Designing a nanobody against an archaeal MJ1316 domain protein

An arginine, long and positively charged, stands on a beta strand in the site considered here, with short helices and loops nearby. It belongs to the target, an MJ1316 RNA cyclic group end recognition domain-containing protein from unclassified Euryarchaeota. The binder is a nanobody of 119 residues. Every structure and binding effect below is a computed estimate that only experiment could confirm.

Target sequence: MRGTMRRTAREVLNGLRWGGEDRLPLATLWYRDRARPEGVRVIRGSEITGLERRYFTTVSGRLPYYKIERIECAGEVVFDR

Starting nanobody: QVKLQESGGGLVQPGESLTLSCAVSVRIDSSYANGWYRQAPGKQREMVASIFPNGATVYLDSVKGRFTVSRDNTKNTVKLQMNSLKPEDTAIYYCNAFRVRGREANDYWGQGTQVTVSS

Predicted complex (target, then binder):
């Protein structure tokens, strides 16, 4: 059951944005980097301008949630694939 | 090593304007963005405005239309123009530089400058 407390990246990001004071601008995401298949790149929560169903929107474009590998907020891991 | 220093804070009346400046000690490559954050006593630090290498800006909803962030790479300065100030804008304002590309998340913060809008 999903109720065993595993949250999707989308659920975590929405929780940071809407689950109280907006904490999303304080978050850091590690995102799969297609130019370097073994690597990730940093995306900051302050870059995120929209949270859609399958994509999130940044100042540089729309990105799918499934490529998010890790999310930290205030030094705490809040999502890890 | 990156150092940031804010200036331009002070005490003003509601409806007045202030310009905050942030001097950045070294040129930062295009993998960094700059932001202004604020923190009032007993509250969480919140993002006020950010400016990204591609020129895009993002603002806290409550300051949109009143505040403008800008960046002058030739002078290594970031500015926050604050118009129509309200008592709820009272806070310590911090500038920062934060990494937006690459593998590592590097953040650099200034010491802060106090902005007080009297009631």
């Amino acid at each position: 059951m999903r109720g065993t407390m595993r949250r999707t990246a989308r659920e975590v990001l929405n929780g940071l944005r809407w689950g109280g004071e907006d904490r999303l601008p304080l978050a850091t995401l590690w995102y799969r980097d297609r130019a370097r298949p073994e690597g990730v790149r940093v995306i900051r929560g302050s870059e995120i301008t929209g949270l859609e169903r399958r994509y999130f929107t940044t100042v540089s474009g729309r990105l799918p949630y499934y490529k998010i590998e890790r999310i930290e907020c205030a030094g705490e891991v809040v999502f890890d694939r | 090593q990156v150092k940031l220093q804010e200036s331009g804070g002070g005490l003003v009346q509601p409806g007045e304007s202030l310009t905050l400046s942030c001097a950045v000690s070294v040129r930062i490559d295009s993998s960094y963005a700059n932001g202004w954050y604020r923190q009032a006593p007993g509250k969480q630090r919140e993002m006020v405005a950010s400016i990204f290498p591609n020129g895009a800006t993002v603002y806290l909803d409550s300051v949109k239309g009143r505040f403008t962030v800008s960046r002058d790479n030739t002078k290594n300065t970031v500015k926050l123009q604050m118009n129509s100030l309200k008592p709820e804008d009272t806070a310590i304002y911090y500038c920062n530089a934060f990494r937006v590309r690459g593998r590592e998340a590097n953040d650099y913060w200034g010491q802060g400058t106090q902005v007080t809008v009297s009631s």

Residues are numbered sequentially along each chain. At the start, the nanobody's CDR3 loop lies against target Trp30, Val42 and Arg44, the arginine just described. CDR2 meets target Ser46, Glu47 and Val59, while the framework rests on target Pro25 and Leu26. Each step makes one edit to the parent sequence, meaning the best nanobody so far, and is compared with it.

1. With glycine in place of Ala105, in CDR3, predicted binding is much weaker. The alanine only grazes target Thr28, Trp30, Val42 and Arg44, yet without it the model finds no reliable binding pose. Glycine removes a methyl group and frees the backbone, so the alanine may help both to fill a small space and to hold the loop's shape.

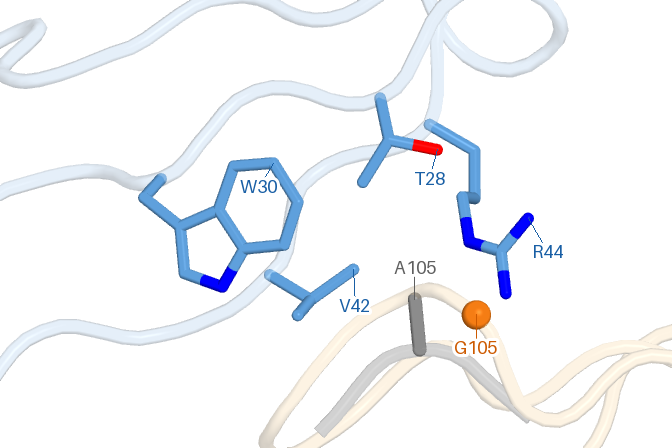
Glycine in place of Ala105 near target Thr28, Trp30, Val42 and Arg44, with the old side chain gray, the new one orange and the target's residues blue. Only one of the repeated predictions is pictured each time, with dashes for its possible hydrogen bonds; the text goes by what most predictions agree on, which may be fewer bonds.

2. Arginine in place of Asp107, also in CDR3, brings a large predicted loss. The aspartate forms a salt bridge with target Arg44, whereas the variant has no dependable placement on the target. Reversing the charge probably turns an attraction into a repulsion.

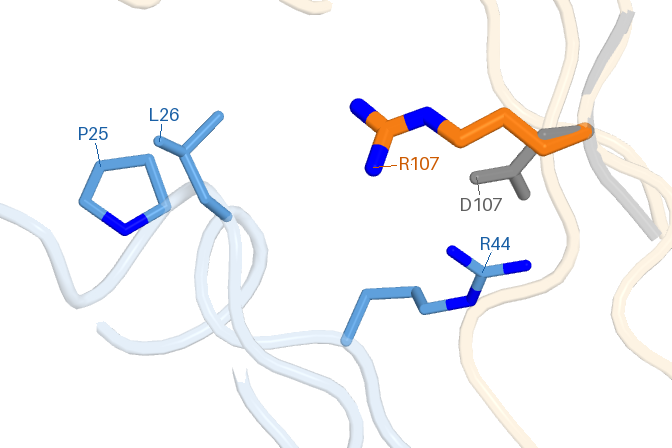
Arginine in place of Asp107, shown with target Pro25, Leu26 and Arg44.

3. Asparagine in place of Arg99, in CDR3, is predicted to diminish binding. The arginine's backbone hydrogen-bonds to target Arg44, but the asparagine keeps no consistent contact. Further along the loop, binder Arg101 gains a backbone hydrogen bond to target Arg36, and binder Arg103 loses its own to target Trp30. A side chain can matter even when the contact runs through the backbone, perhaps by influencing how the loop lies.

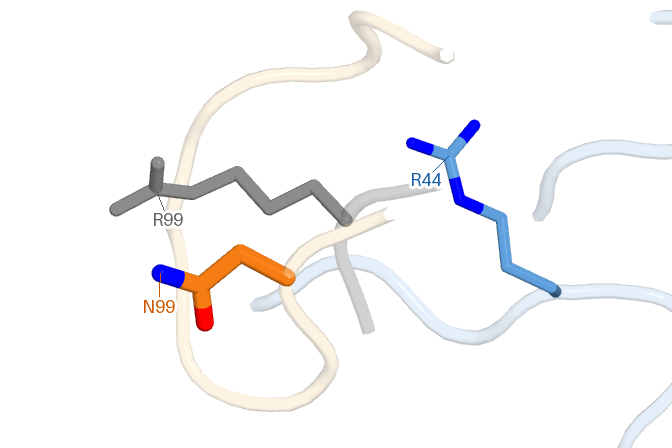
Asparagine in place of Arg99, beside target Arg44.

4. Glycine in place of Asn106 comes out far behind in the prediction. This CDR3 asparagine also makes a backbone hydrogen bond to target Arg44, and the variant cannot be positioned with confidence. Glycine has the atoms for the same bond, but its flexibility may leave the loop less ready to form it.

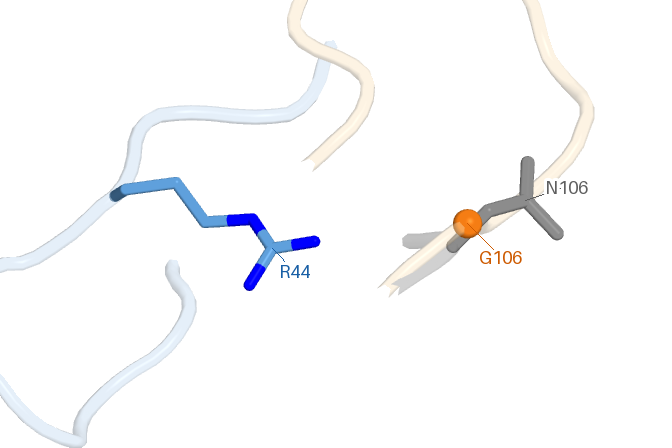
Glycine in place of Asn106, next to target Arg44.

5. A nanobody with glutamine in place of Asp107 is predicted to bind much worse. The salt bridge to target Arg44 goes, and no trustworthy pose emerges. Glutamine is polar but neutral, so repulsion cannot be the explanation this time. Together with step 2, this suggests that the position needs the negative charge, possibly on a side chain as short as aspartate's.

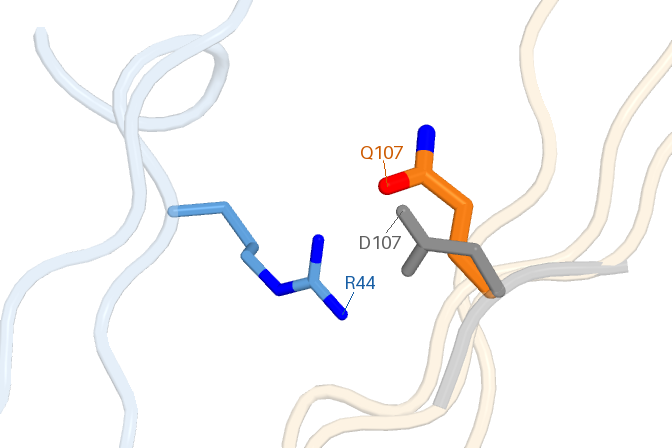
Glutamine in place of Asp107, with target Arg44.

6. Serine in place of Val58, in CDR2, gives a large predicted loss. The valine merely brushes target Ser46, Thr49 and Val59, yet the serine variant has no convincing binding pose. Such light contacts do not explain an effect of this size.

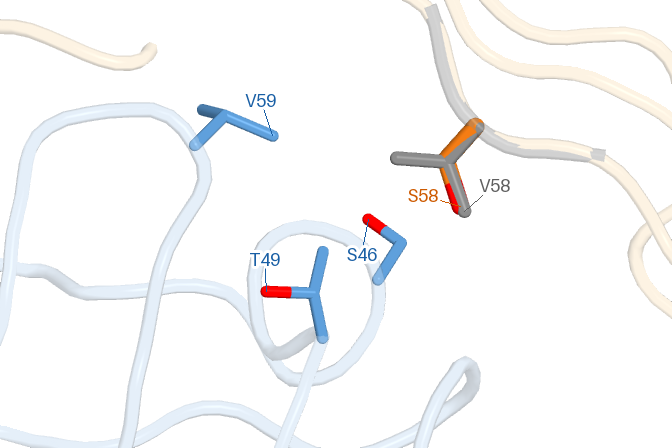
Serine in place of Val58, near target Ser46, Thr49 and Val59.

7. With asparagine in place of Arg101, in CDR3, predicted binding is stronger. The arginine has no lasting contact, while the asparagine hydrogen-bonds to target Arg41 and, through its backbone, to target Arg36. A neutral amide plausibly suits these positive neighbors better than another positive charge does. Elsewhere, binder Met47 takes over from Phe52 in packing against target Ser46, and binder Arg103 loses its backbone bond to target Trp30. This variant becomes the parent sequence.

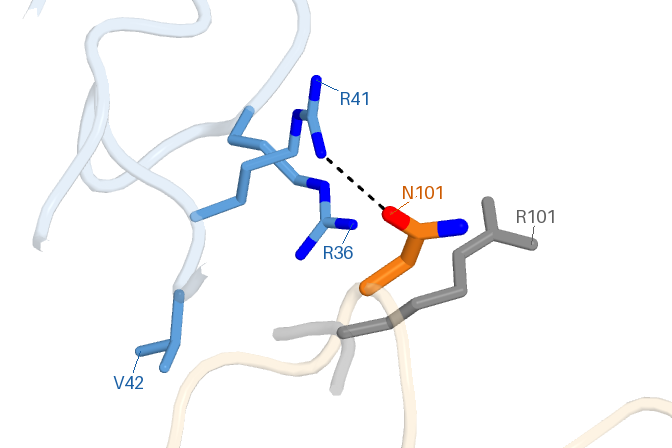
Asparagine in place of Arg101, among target Arg36, Arg41 and Val42.

8. Arginine in place of Ser50, in CDR2, is predicted to diminish binding sharply. The serine only just reaches target Ser46, and the arginine makes a hydrogen bond to it. The new bond does not explain the loss. One possibility is that fitting so large a charged group here costs more than the bond repays.

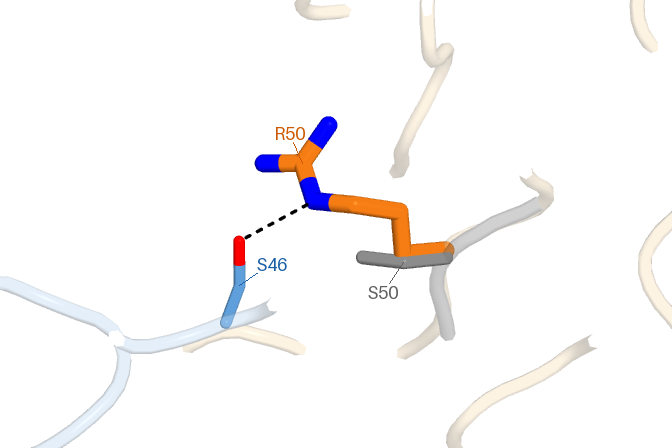
Arginine in place of Ser50, facing target Ser46.

9. Predicted binding is far weaker with glutamine in place of Ala105. In the current parent the alanine sits against target Trp30, and with glutamine the model cannot settle on a pose. A longer, polar side chain may not fit beside the tryptophan ring. Since glycine also fares badly, the position seems to call for a small side chain, with alanine about the right size.

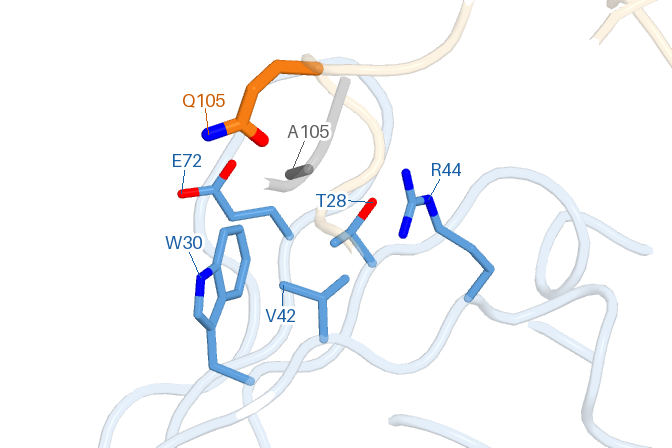
Glutamine in place of Ala105, with target Thr28, Trp30, Val42 and Arg44.

10. Leucine in place of Glu104, in CDR3, comes out behind in the prediction. Both residues make only glancing contact with target Val42 and Arg44, so the contacts offer no clear cause. The glutamate may provide some longer-range attraction to the target's arginines, which leucine cannot supply.

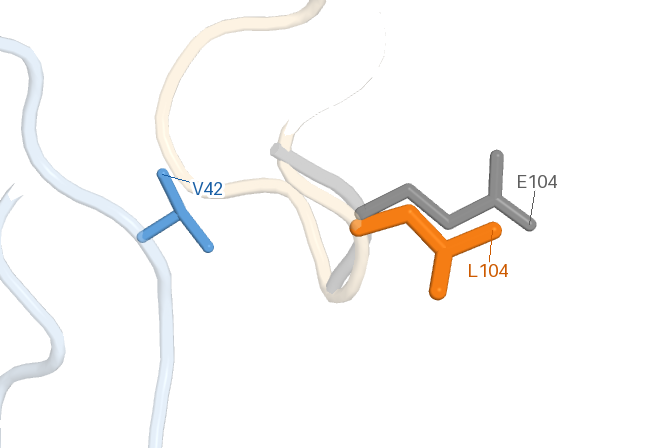
Leucine in place of Glu104, near target Val42.

11. Glutamine in place of Phe98, in CDR3, produces a large predicted loss. The phenylalanine lies against target Arg44 and Glu47, and the variant has no reliable pose. An aromatic ring offers a broad, nonpolar face for an arginine to rest on, and a flexible amide is probably a poor substitute.

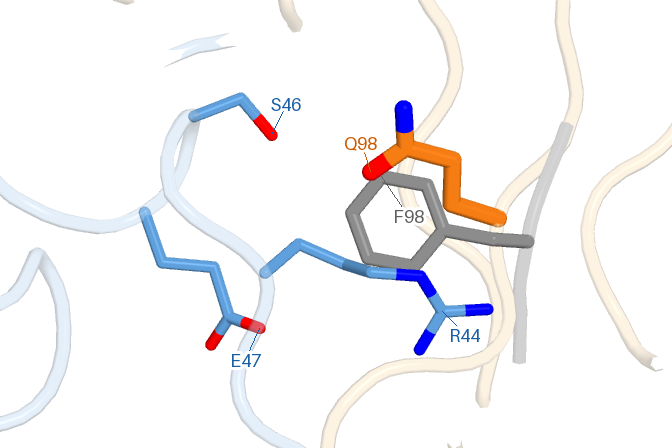
Glutamine in place of Phe98, shown with target Arg44, Ser46 and Glu47.

12. With isoleucine in place of Phe52, in CDR2, the nanobody is predicted to bind worse. Both side chains pack against target Glu47 and Val59, but the surrounding contacts change. Binder Asn54 and Ala56 let go of target Val59, and binder Asn101 loses its bond to target Arg36. In the framework, Tyr37 gains contact with target Pro25, while Lys43 and Gln44 reach target Glu21. Isoleucine branches close to the backbone and may fit this spot awkwardly.

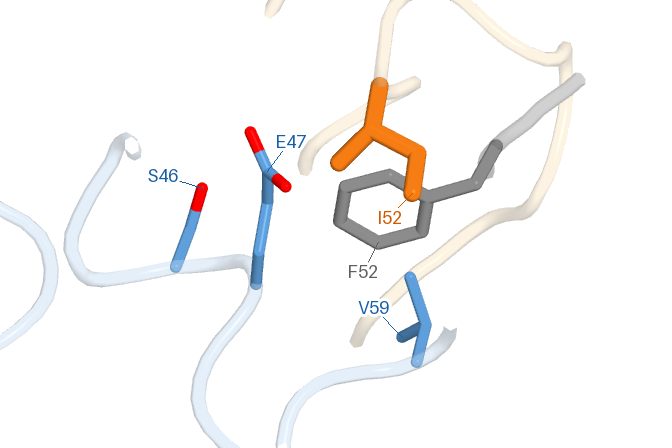
Isoleucine in place of Phe52, beside target Ser46, Glu47 and Val59.

13. Tyrosine in place of Ala33, in CDR1, is predicted to boost binding. The alanine makes no steady contact, whereas the tyrosine packs against target Arg44 and Glu47 and hydrogen-bonds to Glu47. A ring tipped with a hydroxyl suits this pair, offering both surface and a donor for the carboxylate. The pose shifts, with the framework gaining contacts at target Pro25 and Glu21, while binder Asn54 and Ala56 leave target Val59 and binder Asn101 leaves target Arg36. Those same exchanges accompany a loss in step 12, so the tyrosine's own contacts are the likelier source of the gain. The edit is carried forward.

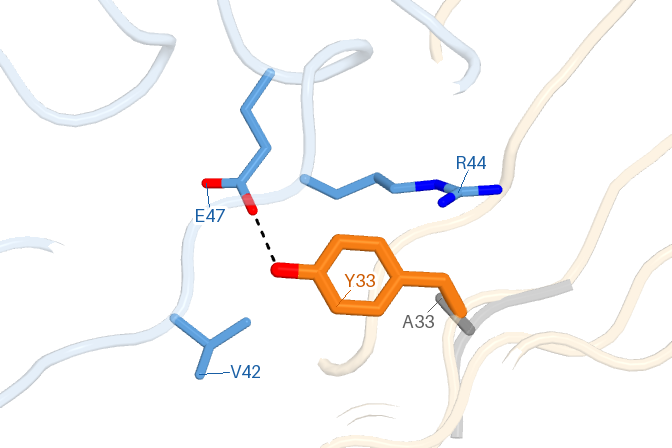
Tyrosine in place of Ala33, with target Val42, Arg44 and Glu47 and the old binder laid onto the new pose.

14. Alanine in place of Val58 leaves predicted binding about the same. The valine's faint contact with target Ser46 disappears at no evident cost, so its bulk seems dispensable in this parent. The parent sequence keeps the valine.

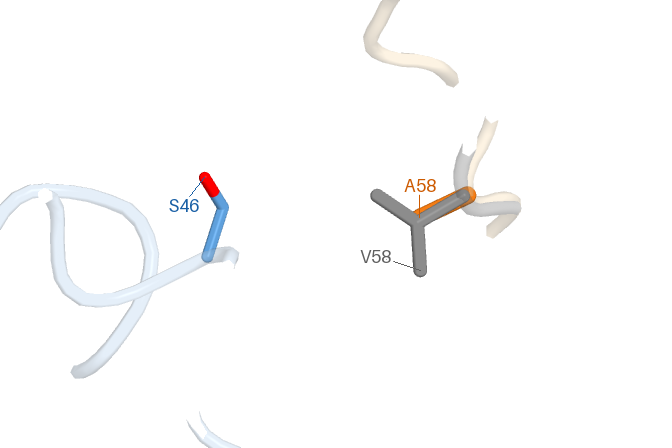
Alanine in place of Val58, near target Ser46.

15. Tyrosine in place of Phe98 gives a predicted loss. The phenylalanine now packs against target Thr28, Val42 and Arg44. Tyrosine stays against Thr28 and Arg44 and adds a hydrogen bond to Thr28, but no longer packs against Val42. Binder Tyr37 also gains a hydrogen bond to target Arg44. The hydroxyl may push the ring from its best position. Taken with the larger loss for glutamine, this points to a preference for a plain, nonpolar ring.

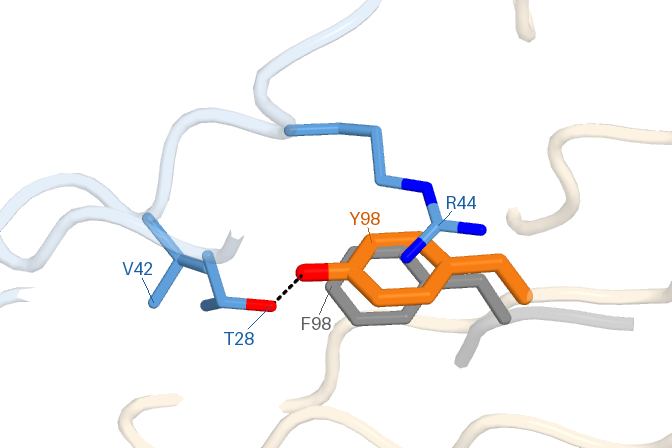
Tyrosine in place of Phe98, among target Thr28, Val42 and Arg44.

16. Glutamine in place of Val58 comes out roughly level in the prediction, and the valine again stays. The valine grazes target Ser46, and the glutamine grazes both Ser46 and Thr49. This parent tolerates a smaller residue or a larger, polar one here. Neither size nor polarity therefore accounts for the serine result in step 6, which comes from an earlier parent and remains unexplained.

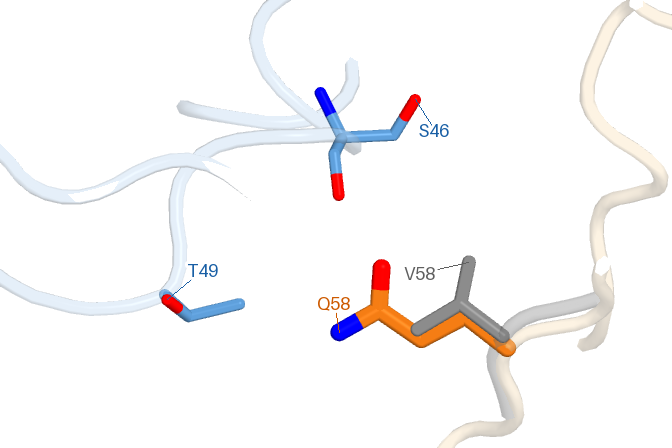
Glutamine in place of Val58, next to target Ser46 and Thr49.

17. Predicted binding is stronger with leucine in place of Phe52. The leucine keeps the packing against target Glu47 and Val59 and gives up the ring's contact with target Ser46, to which binder Ser50 now hydrogen-bonds. Binder Tyr33 trades its packing against target Glu47 for a hydrogen bond to the backbone of target Arg44. The smaller side chain may let its neighbors settle closer. Isoleucine is the same size yet falls behind in step 12, so branching may matter, although the parents also differ at position 33. Leucine joins the parent sequence.

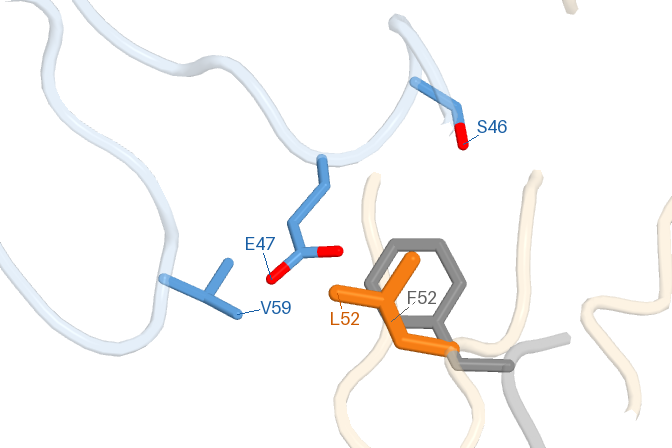
Leucine in place of Phe52, with target Ser46, Glu47 and Val59.

18. Valine in place of Arg103, in CDR3, makes little difference to predicted binding. Both residues bond through their backbone to target Trp30 and pack against target Glu38 and Val40. Valine loses the salt bridge to target Glu69 and the hydrogen bond to the Glu38 backbone, while binder Ala56 regains contact with target Val59. The arginine's charged tip apparently adds little overall, perhaps because water competes for its partners. The edit is not adopted.

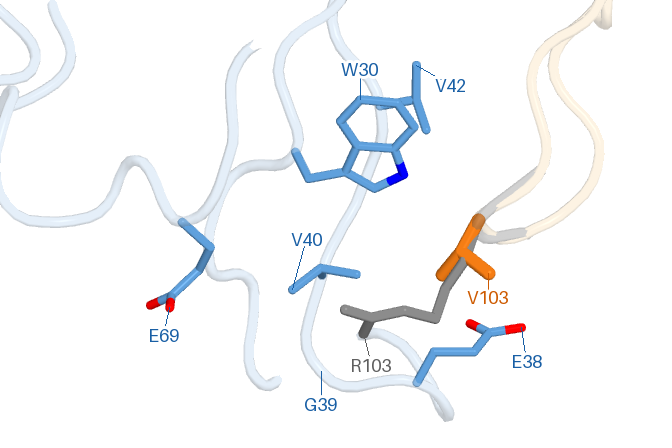
Valine in place of Arg103, near target Trp30, Glu38, Val40 and Glu69.

19. Aspartate in place of Gly102, in CDR3, is predicted to bind far worse. The glycine lightly touches target Glu38 and Val42, whereas the aspartate presses against Glu38 and brings two negative charges together. Repulsion is the likely cause, though the loop may also need glycine's backbone freedom. The parent sequence is unchanged.

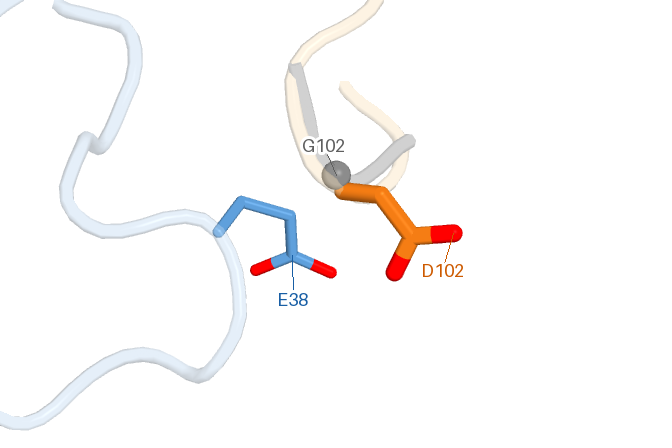
Aspartate in place of Gly102, beside target Glu38.

The best design overall is the one from step 17, which carries tyrosine in place of Ala33, leucine in place of Phe52 and asparagine in place of Arg101. It is predicted to bind far better than the starting nanobody, and its interface is modelled with confidence.

Final nanobody: QVKLQESGGGLVQPGESLTLSCAVSVRIDSSYYNGWYRQAPGKQREMVASILPNGATVYLDSVKGRFTVSRDNTKNTVKLQMNSLKPEDTAIYYCNAFRVNGREANDYWGQGTQVTVSS

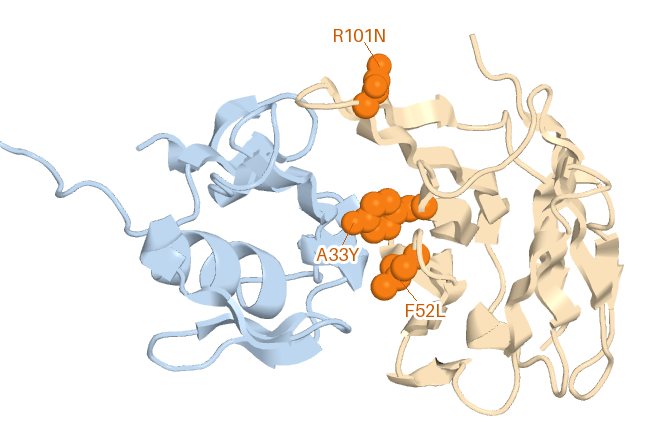
The whole final complex, with the target pale blue, the binder pale orange and the side chains that differ from the start as orange spheres.

The predictions favor a binder built around target Arg44. They call for a negative charge at binder position 107 to pair with it, a nonpolar aromatic ring at 98 to pack against it and target Thr28 and Val42, and a tyrosine at 33 that reaches both Arg44 and target Glu47. In CDR2 they favor leucine at 52, against target Glu47 and Val59, and a small serine at 50, facing target Ser46. Framework residues Tyr37, Lys43, Gln44, Met47 and Trp109 extend the interface across target Glu21, Arg23, Pro25 and Leu26, though no edit tests them.

Within CDR3, the predictions favor keeping Arg99, Gly102, Glu104, Ala105 and Asn106, and they prefer neutral asparagine to arginine at 101. Position 103 accepts valine, and 58 accepts alanine or glutamine in the later parent. The changes to avoid are removing the negative charge at 107, adding one beside target Glu38, putting glycine at 105 or 106, placing long polar side chains at 50 or 105, and making 98 more polar. Serine at 58 and isoleucine at 52 also warrant caution. At this site, an added hydrogen bond is not enough for a predicted gain unless the side chain also seems to fit.